Side-chain replacements in a minibinder against an archaeal DUF59 protein

The target is a DUF59 domain-containing protein from Archaea.

Target sequence: MNKQEILRILEKIYDPEHPVSVVEMGIVEEDDIEIGEKVRVRFKPTSPFCPMGALIGVVIKYGLEKALNQEVDVEVKPGTHVNESMVNSMMKDRKRYEEIINRLISSGQMERFVKL

Starting binder sequence: QPYDANRLFRFVYEDEEKGHRTILEIMKDGRGSLVLKKGDEEPVVFRFSLEPGEPPSEPLLLMIDILIDWHFR

Here is the predicted structure of the unmutated complex.
């Protein structure tokens, strides 16, 4: 697995508020992808105050894990959100992560954001 | 709360026993803010923008609800 494969998956993951992928928006860039024993992806929220910062991260994590069939670490690019620690907890805390995913799936919204 | 001619909506919730306060505010031009205050700690602030005349999106309302619930608990 290489960064280009991960970028191709990310091109099918869309910002919740815009009709363009997280790659086209500049939310995730190639240098934000780390491939080791586990894939790690950092993302830049659309603004440093945005409440959607956690939602974007959860959508990226869900889409990558579904496409790769393995666990992926997703976190805010350091220094790009004033509430970075709180936002990161929503990807790191399994209960919070699953609550957001379940709400997005049950409302039919996840299908709009993840088009694999 | 002072009247602000540019404000469309303001919601304030206060839990006096825990010292928690939530302020959700939306301006007529679509600027919005969510302020979460926990006792004497620095407030947690989120800002967002709406299309003028449009309601908040369903994903935005979901995240606002989750952020409030998290701090209330």
């Amino acid at each position: 697995m290489n960064k280009q494969e991960i970028l191709r998956i990310l091109e099918k993951i869309y910002d919740p508020e815009h009709p363009v992928s997280v790659v086209e928006m500049g939310i995730v860039e190639e240098d934000d992808i780390e491939i080791g024993e586990k894939v790690r992806v950092r993302f830049k929220p659309t603004s440093p105050f945005c409440p959607m910062g956690a939602l974007i991260g959860v959508v990226i994590k869900y889409g990558l894990e579904k496409a790769l069939n393995q666990e992926v670490d997703v976190e805010v690019k350091p220094g790009t959100h004033v509430n970075e620690s709180m936002v990161n907890s929503m990807m790191k805390d399994r209960k919070r992560y699953e609550e957001i995913i379940n709400r997005l799936i049950s409302s039919g919204q996840m299908e709009r954001f993840v088009k694999l | 709360q002072p009247y602000d001619a540019n404000r469309l909506f303001r919601f304030v919730y206060e839990d006096e026993e825990k010292g928690h306060r939530t302020i959700l505010e939306i301006m007529k031009d679509g600027r919005g803010s969510l302020v979460l205050k926990k006792g004497d700690e620095e407030p947690v602030v989120f800002r967002f923008s709406l299309e003028p005349g449009e309601p908040p999106s369903e994903p935005l309302l979901l995240m606002i609800d989750i952020l409030i619930d998290w701090h209330f608990r």

All structures and outcomes here come from comparing computed predictions, not from measurement.

Should the A5P+N6D variant bind worse than the template, meaning the best design so far, here the starting binder? No, it is predicted to bind about as well. Both positions lie in a binder loop and make no steady target contact before or after, which probably explains the indifference.

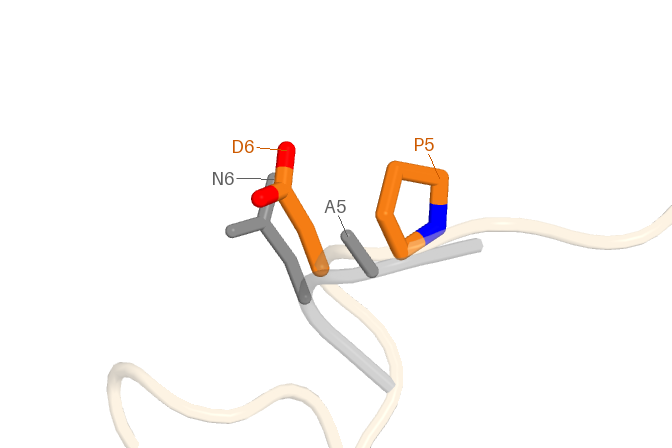
A5P+N6D, with old side chains in gray and new ones in orange; target residues, blue in the close-ups, are too distant to appear here. Throughout, dashed lines are the polar contacts of just the one model drawn; the text follows the consensus of the predictions, so the two can differ.

If only variants that improve binding are kept, does V45Q qualify? It does not; predicted binding is flat. On the binder's fourth strand, valine and glutamine both hydrogen-bond to target N83 through the backbone, a bond that need not depend on the side chain.

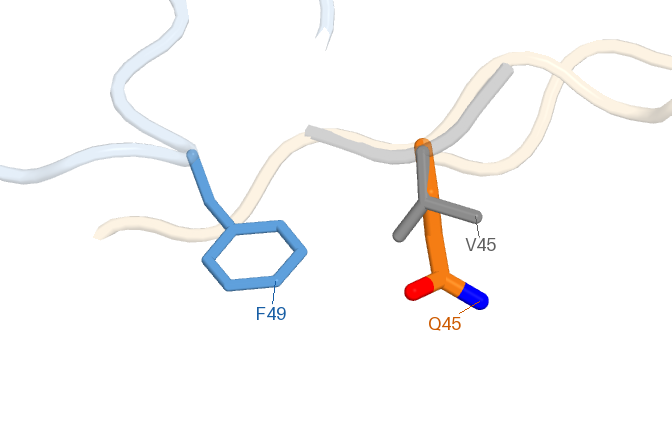
V45Q beside target F49.

Does V44W leave affinity intact? No, predicted affinity drops. Either side chain at this fourth-strand position rests against target M86, but with tryptophan the backbone bond to target F49 passes from binder R47 to S49, and binder V45 loses its bond to target N83. The bulky ring seems to push the strand out of register.

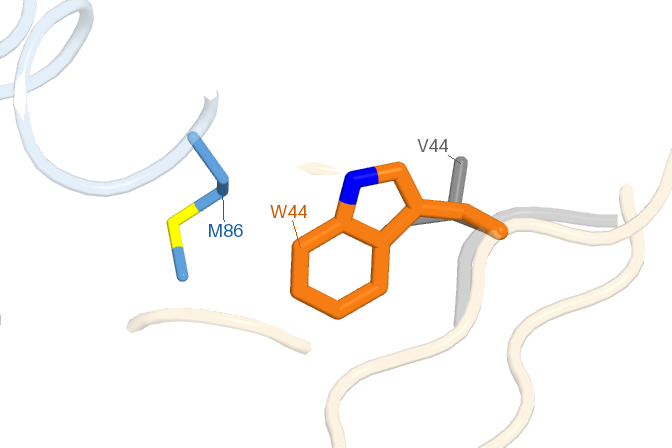
V44W near target M86, with the old binder laid onto the new pose.

What is the net effect of W70V on binding? Essentially none is predicted, so the template stays. Tryptophan, on the binder's helix, lies against target M90 and R96, while valine keeps both and adds M86. This patch apparently does not require so large a side chain.

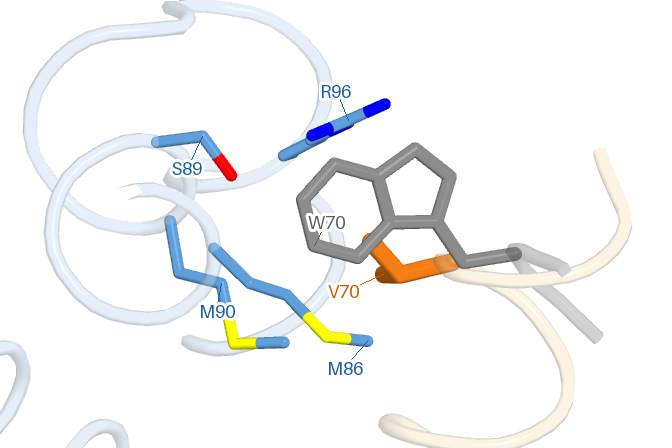
W70V among target M86, S89, M90 and R96.

Is the F48M+D69M variant an upgrade or a downgrade? A predicted downgrade. On the fourth strand, methionine meets target P51 as phenylalanine does. On the helix, D69 has no steady partner and M69 only grazes target E99 and R103. Binder M63 also loses target M52 and M90, though it gains P51. Giving up a ring against proline, or an acid near arginine, could be costly, but neither replacement is tested alone.

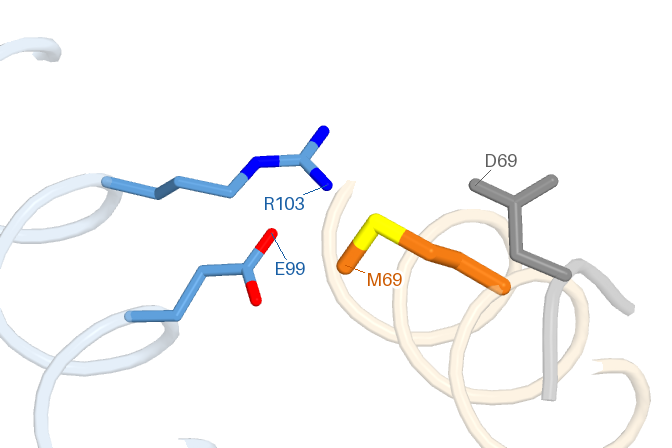
D69M near target E99 and R103.

How does W70F affect the bound state? It is predicted to stabilise it, and this variant becomes the template. Phenylalanine retains tryptophan's contacts with target M90 and R96, adds M86 and S89, and forms a backbone hydrogen bond to R96. Since valine brings no gain, the advantage probably lies in how this ring fits against the methionines, beyond simply being smaller.

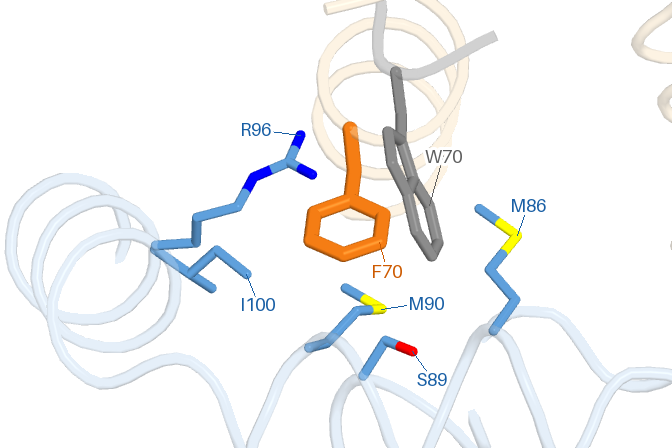
W70F with target M86, S89, M90, R96 and I100.

Should P59A bind worse than this new template? No, it is expected to bind about the same. Proline, early in the binder's helix, sits against target F113, whereas alanine only brushes target M52, Q109 and R112. The hydrogen bond from binder S57 to target E17 also disappears, suggesting that neither it nor the proline contact is essential.

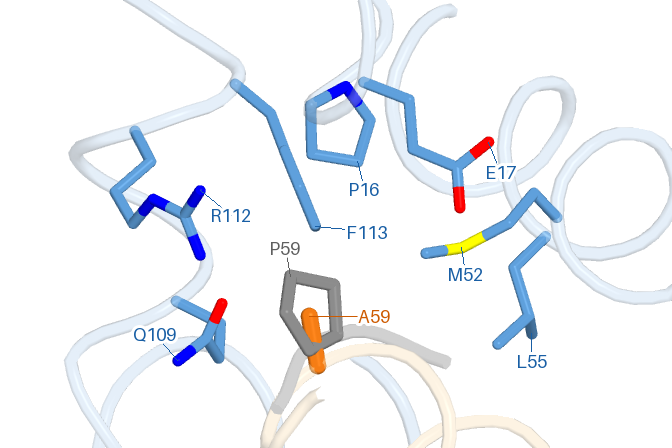
P59A with target P16, E17, M52, L55, Q109, R112 and F113.

Does E58A earn a place by improving binding? It does not; computed binding stays level. Glutamate and alanine alike only skim target Q109 from the binder's helix, so the charge seems to contribute little.

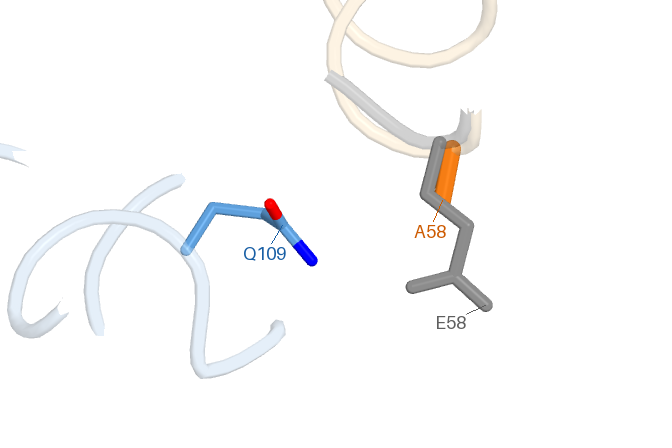
E58A beside target Q109.

Is affinity preserved in A5P+E58P? Yes, predicted affinity is about the same, and the template is unchanged. Loop position 5 still has no steady partner, and P58 makes the same glancing contact with target Q109 as glutamate. Proline is often tolerated at the start of a helix, which may be why it does no harm.

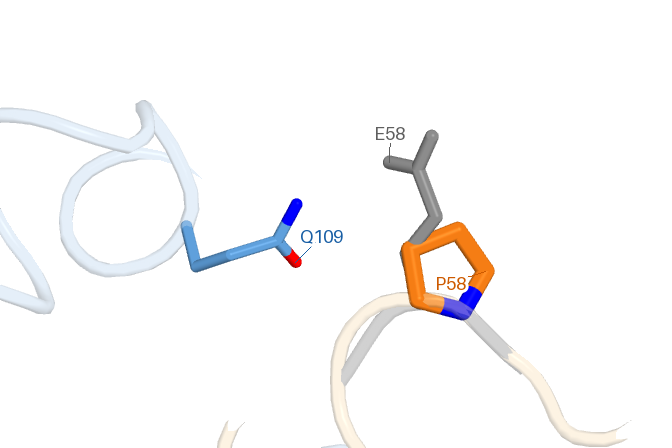
E58P beside target Q109.

What is the net effect of altering the template to F46S+P59Y? A large predicted loss of binding. In the template, F46 on the fourth strand nestles among target P51, H81, N83 and M86, and P59 on the helix meets target F113. The variant cannot be placed reliably on the target, so its contacts are unknown. Serine may leave a largely nonpolar pocket empty, or tyrosine may crowd the helix; this pair cannot separate the two.

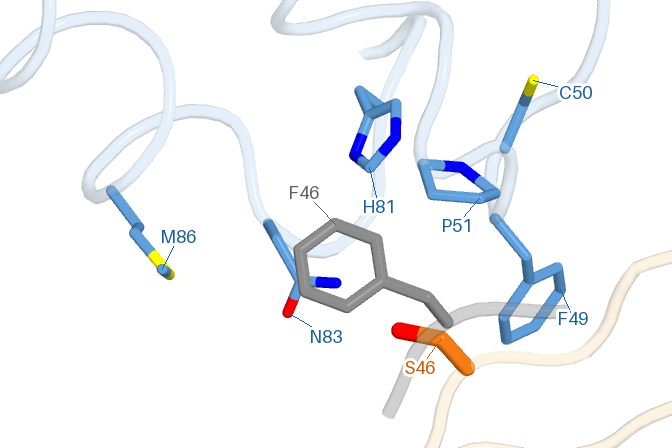
F46S, with the variant laid onto the earlier design's pose, among target F49, C50, P51, H81, N83 and M86.

Is L36F a step up or a step down? A step down in predicted binding. Leucine on the binder's third strand lightly touches target M86, while phenylalanine has no lasting contact. Binder F46 loses target P51 and H81, and the backbone bond to target N83 moves from binder V45 to R47. As with V44W, added bulk appears to displace the fourth strand.

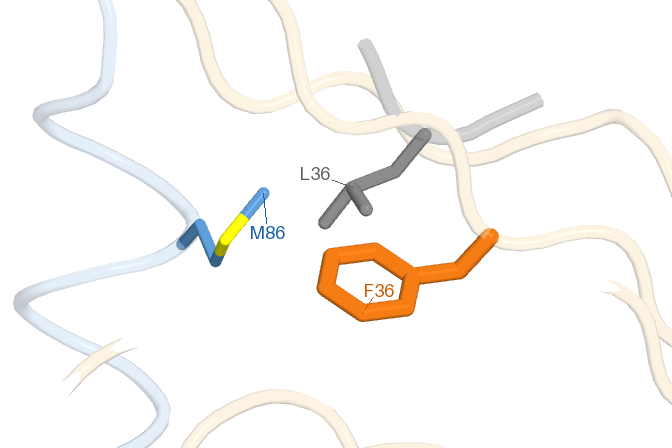
L36F near target M86.

What does Y13E+F46W do to the bound state? The modelled complex is stabilised, and both replacements join W70F in the template. Position 13, on the first strand, has no steady target contact in either form. W46 keeps phenylalanine's partners, target P51, H81, N83 and M86, and also reaches C50, A54 and V87. Fuller occupation of this pocket is a plausible cause, although no variant isolates F46W from Y13E.

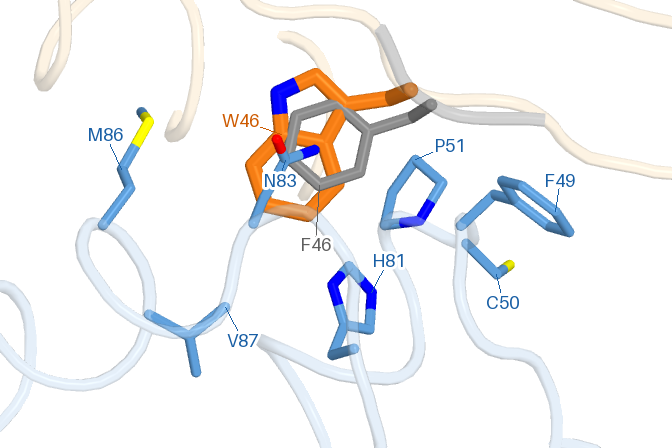
F46W among target F49, C50, P51, H81, N83, M86 and V87.

Should W46L bind worse than the template? Yes, it is predicted to bind far worse. Of tryptophan's partners, leucine holds only target P51 and M86, and binder L60 and M63 lose touch with P51. This single replacement shows that position 46 matters. Being hydrophobic is apparently not enough, as the pocket seems to need the breadth of an aromatic ring.

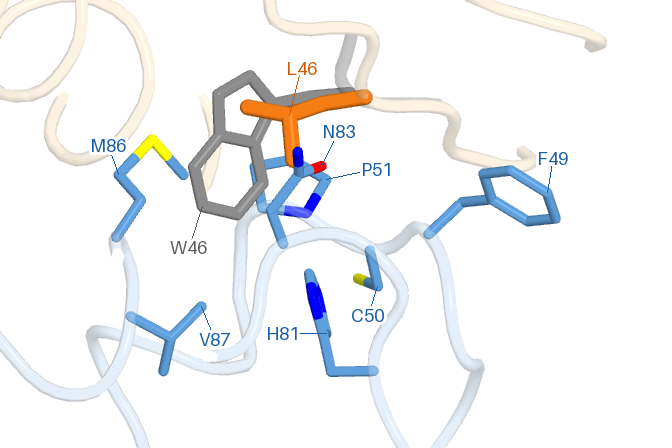
W46L among target F49, C50, P51, H81, N83, M86 and V87.

Does F70M qualify as an improvement? It does not; predicted binding goes down. Methionine keeps target R96 and picks up I100, but gives up M86, S89, M90 and the backbone bond to R96. A flexible chain probably covers this stretch of target helix less well than the flat phenyl ring.

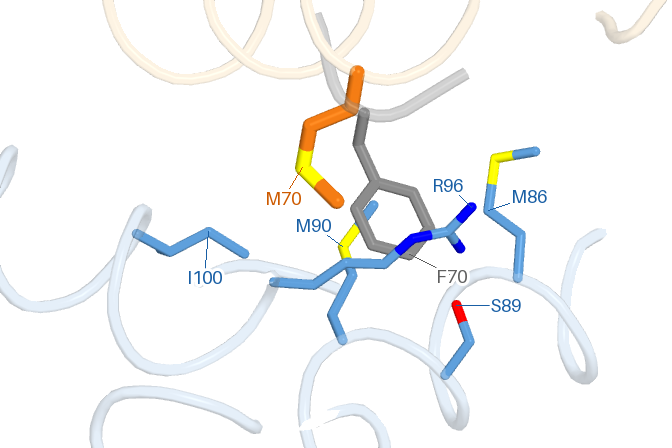
F70M with target M86, S89, M90, R96 and I100.

Does R47Y+F70Y leave affinity intact? No, computed affinity falls. On the fourth strand, Y47 keeps arginine's packing and backbone bond with target F49 but loses the backbone bond to target C50. Y70 still meets target M86, S89, M90 and R96, but without the backbone bond to R96. Either lost bond could contribute, and the blame cannot be assigned to one replacement.

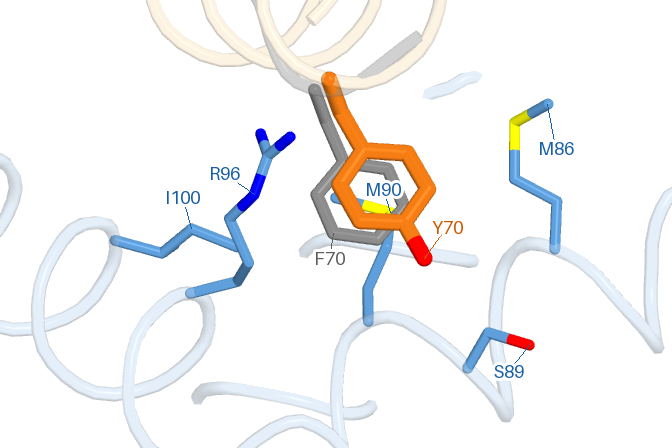
F70Y with target M86, S89, M90, R96 and I100.

What is the net result of H71F? A predicted gain in binding, so it enters the template. At this position late in the binder's helix, both histidine and phenylalanine lean on target M86, and binder L67 now reaches that methionine too. A nonpolar ring likely suits it better than the polar imidazole does.

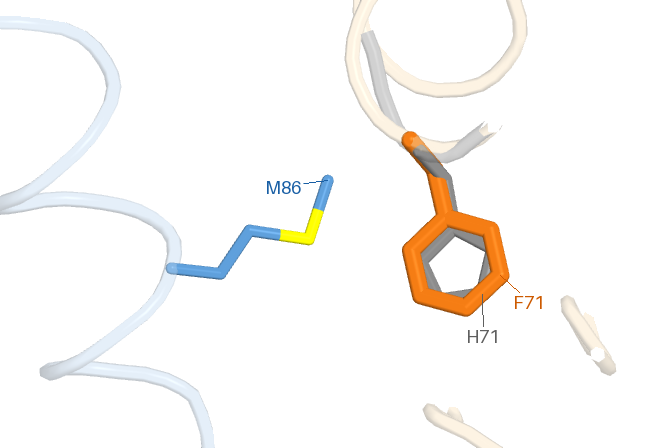
H71F beside target M86.

The best design overall is Y13E+F46W+W70F+H71F, which has a confidently modelled interface and is predicted to bind far better than the starting binder.

Its sequence is: QPYDANRLFRFVEEDEEKGHRTILEIMKDGRGSLVLKKGDEEPVVWRFSLEPGEPPSEPLLLMIDILIDFFFR

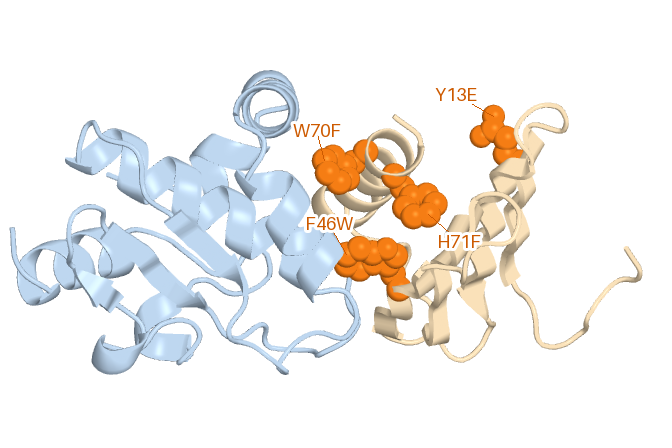
The final complex, with the target in pale blue, the binder in pale orange and the side chains that differ from the start as orange spheres.

For this target, the predictions favor a large aromatic side chain at binder position 46, with tryptophan the best tried, in the pocket around target C50, P51, A54, H81, N83, M86 and V87. They favor phenylalanine at binder position 70, against target M86, S89, M90 and R96, and at 71, against M86. Around these, the best model keeps backbone bonds from binder V45 to target N83 and from binder R47 to target F49 and C50. It also retains nonpolar contacts from binder F48, L60, M63, I66 and L67 and a salt bridge from binder D65 to target R103, though none of these side chains is tested alone.

The predictions disfavor a smaller, nonaromatic residue at binder position 46, methionine at 70, and bulky rings at 36 or 44, which appear to shift the fourth strand. F48M+D69M and R47Y+F70Y are also unfavorable as pairs. The replacements tried at binder positions 5, 6, 45 and 58, and alanine at 59, make little predicted difference.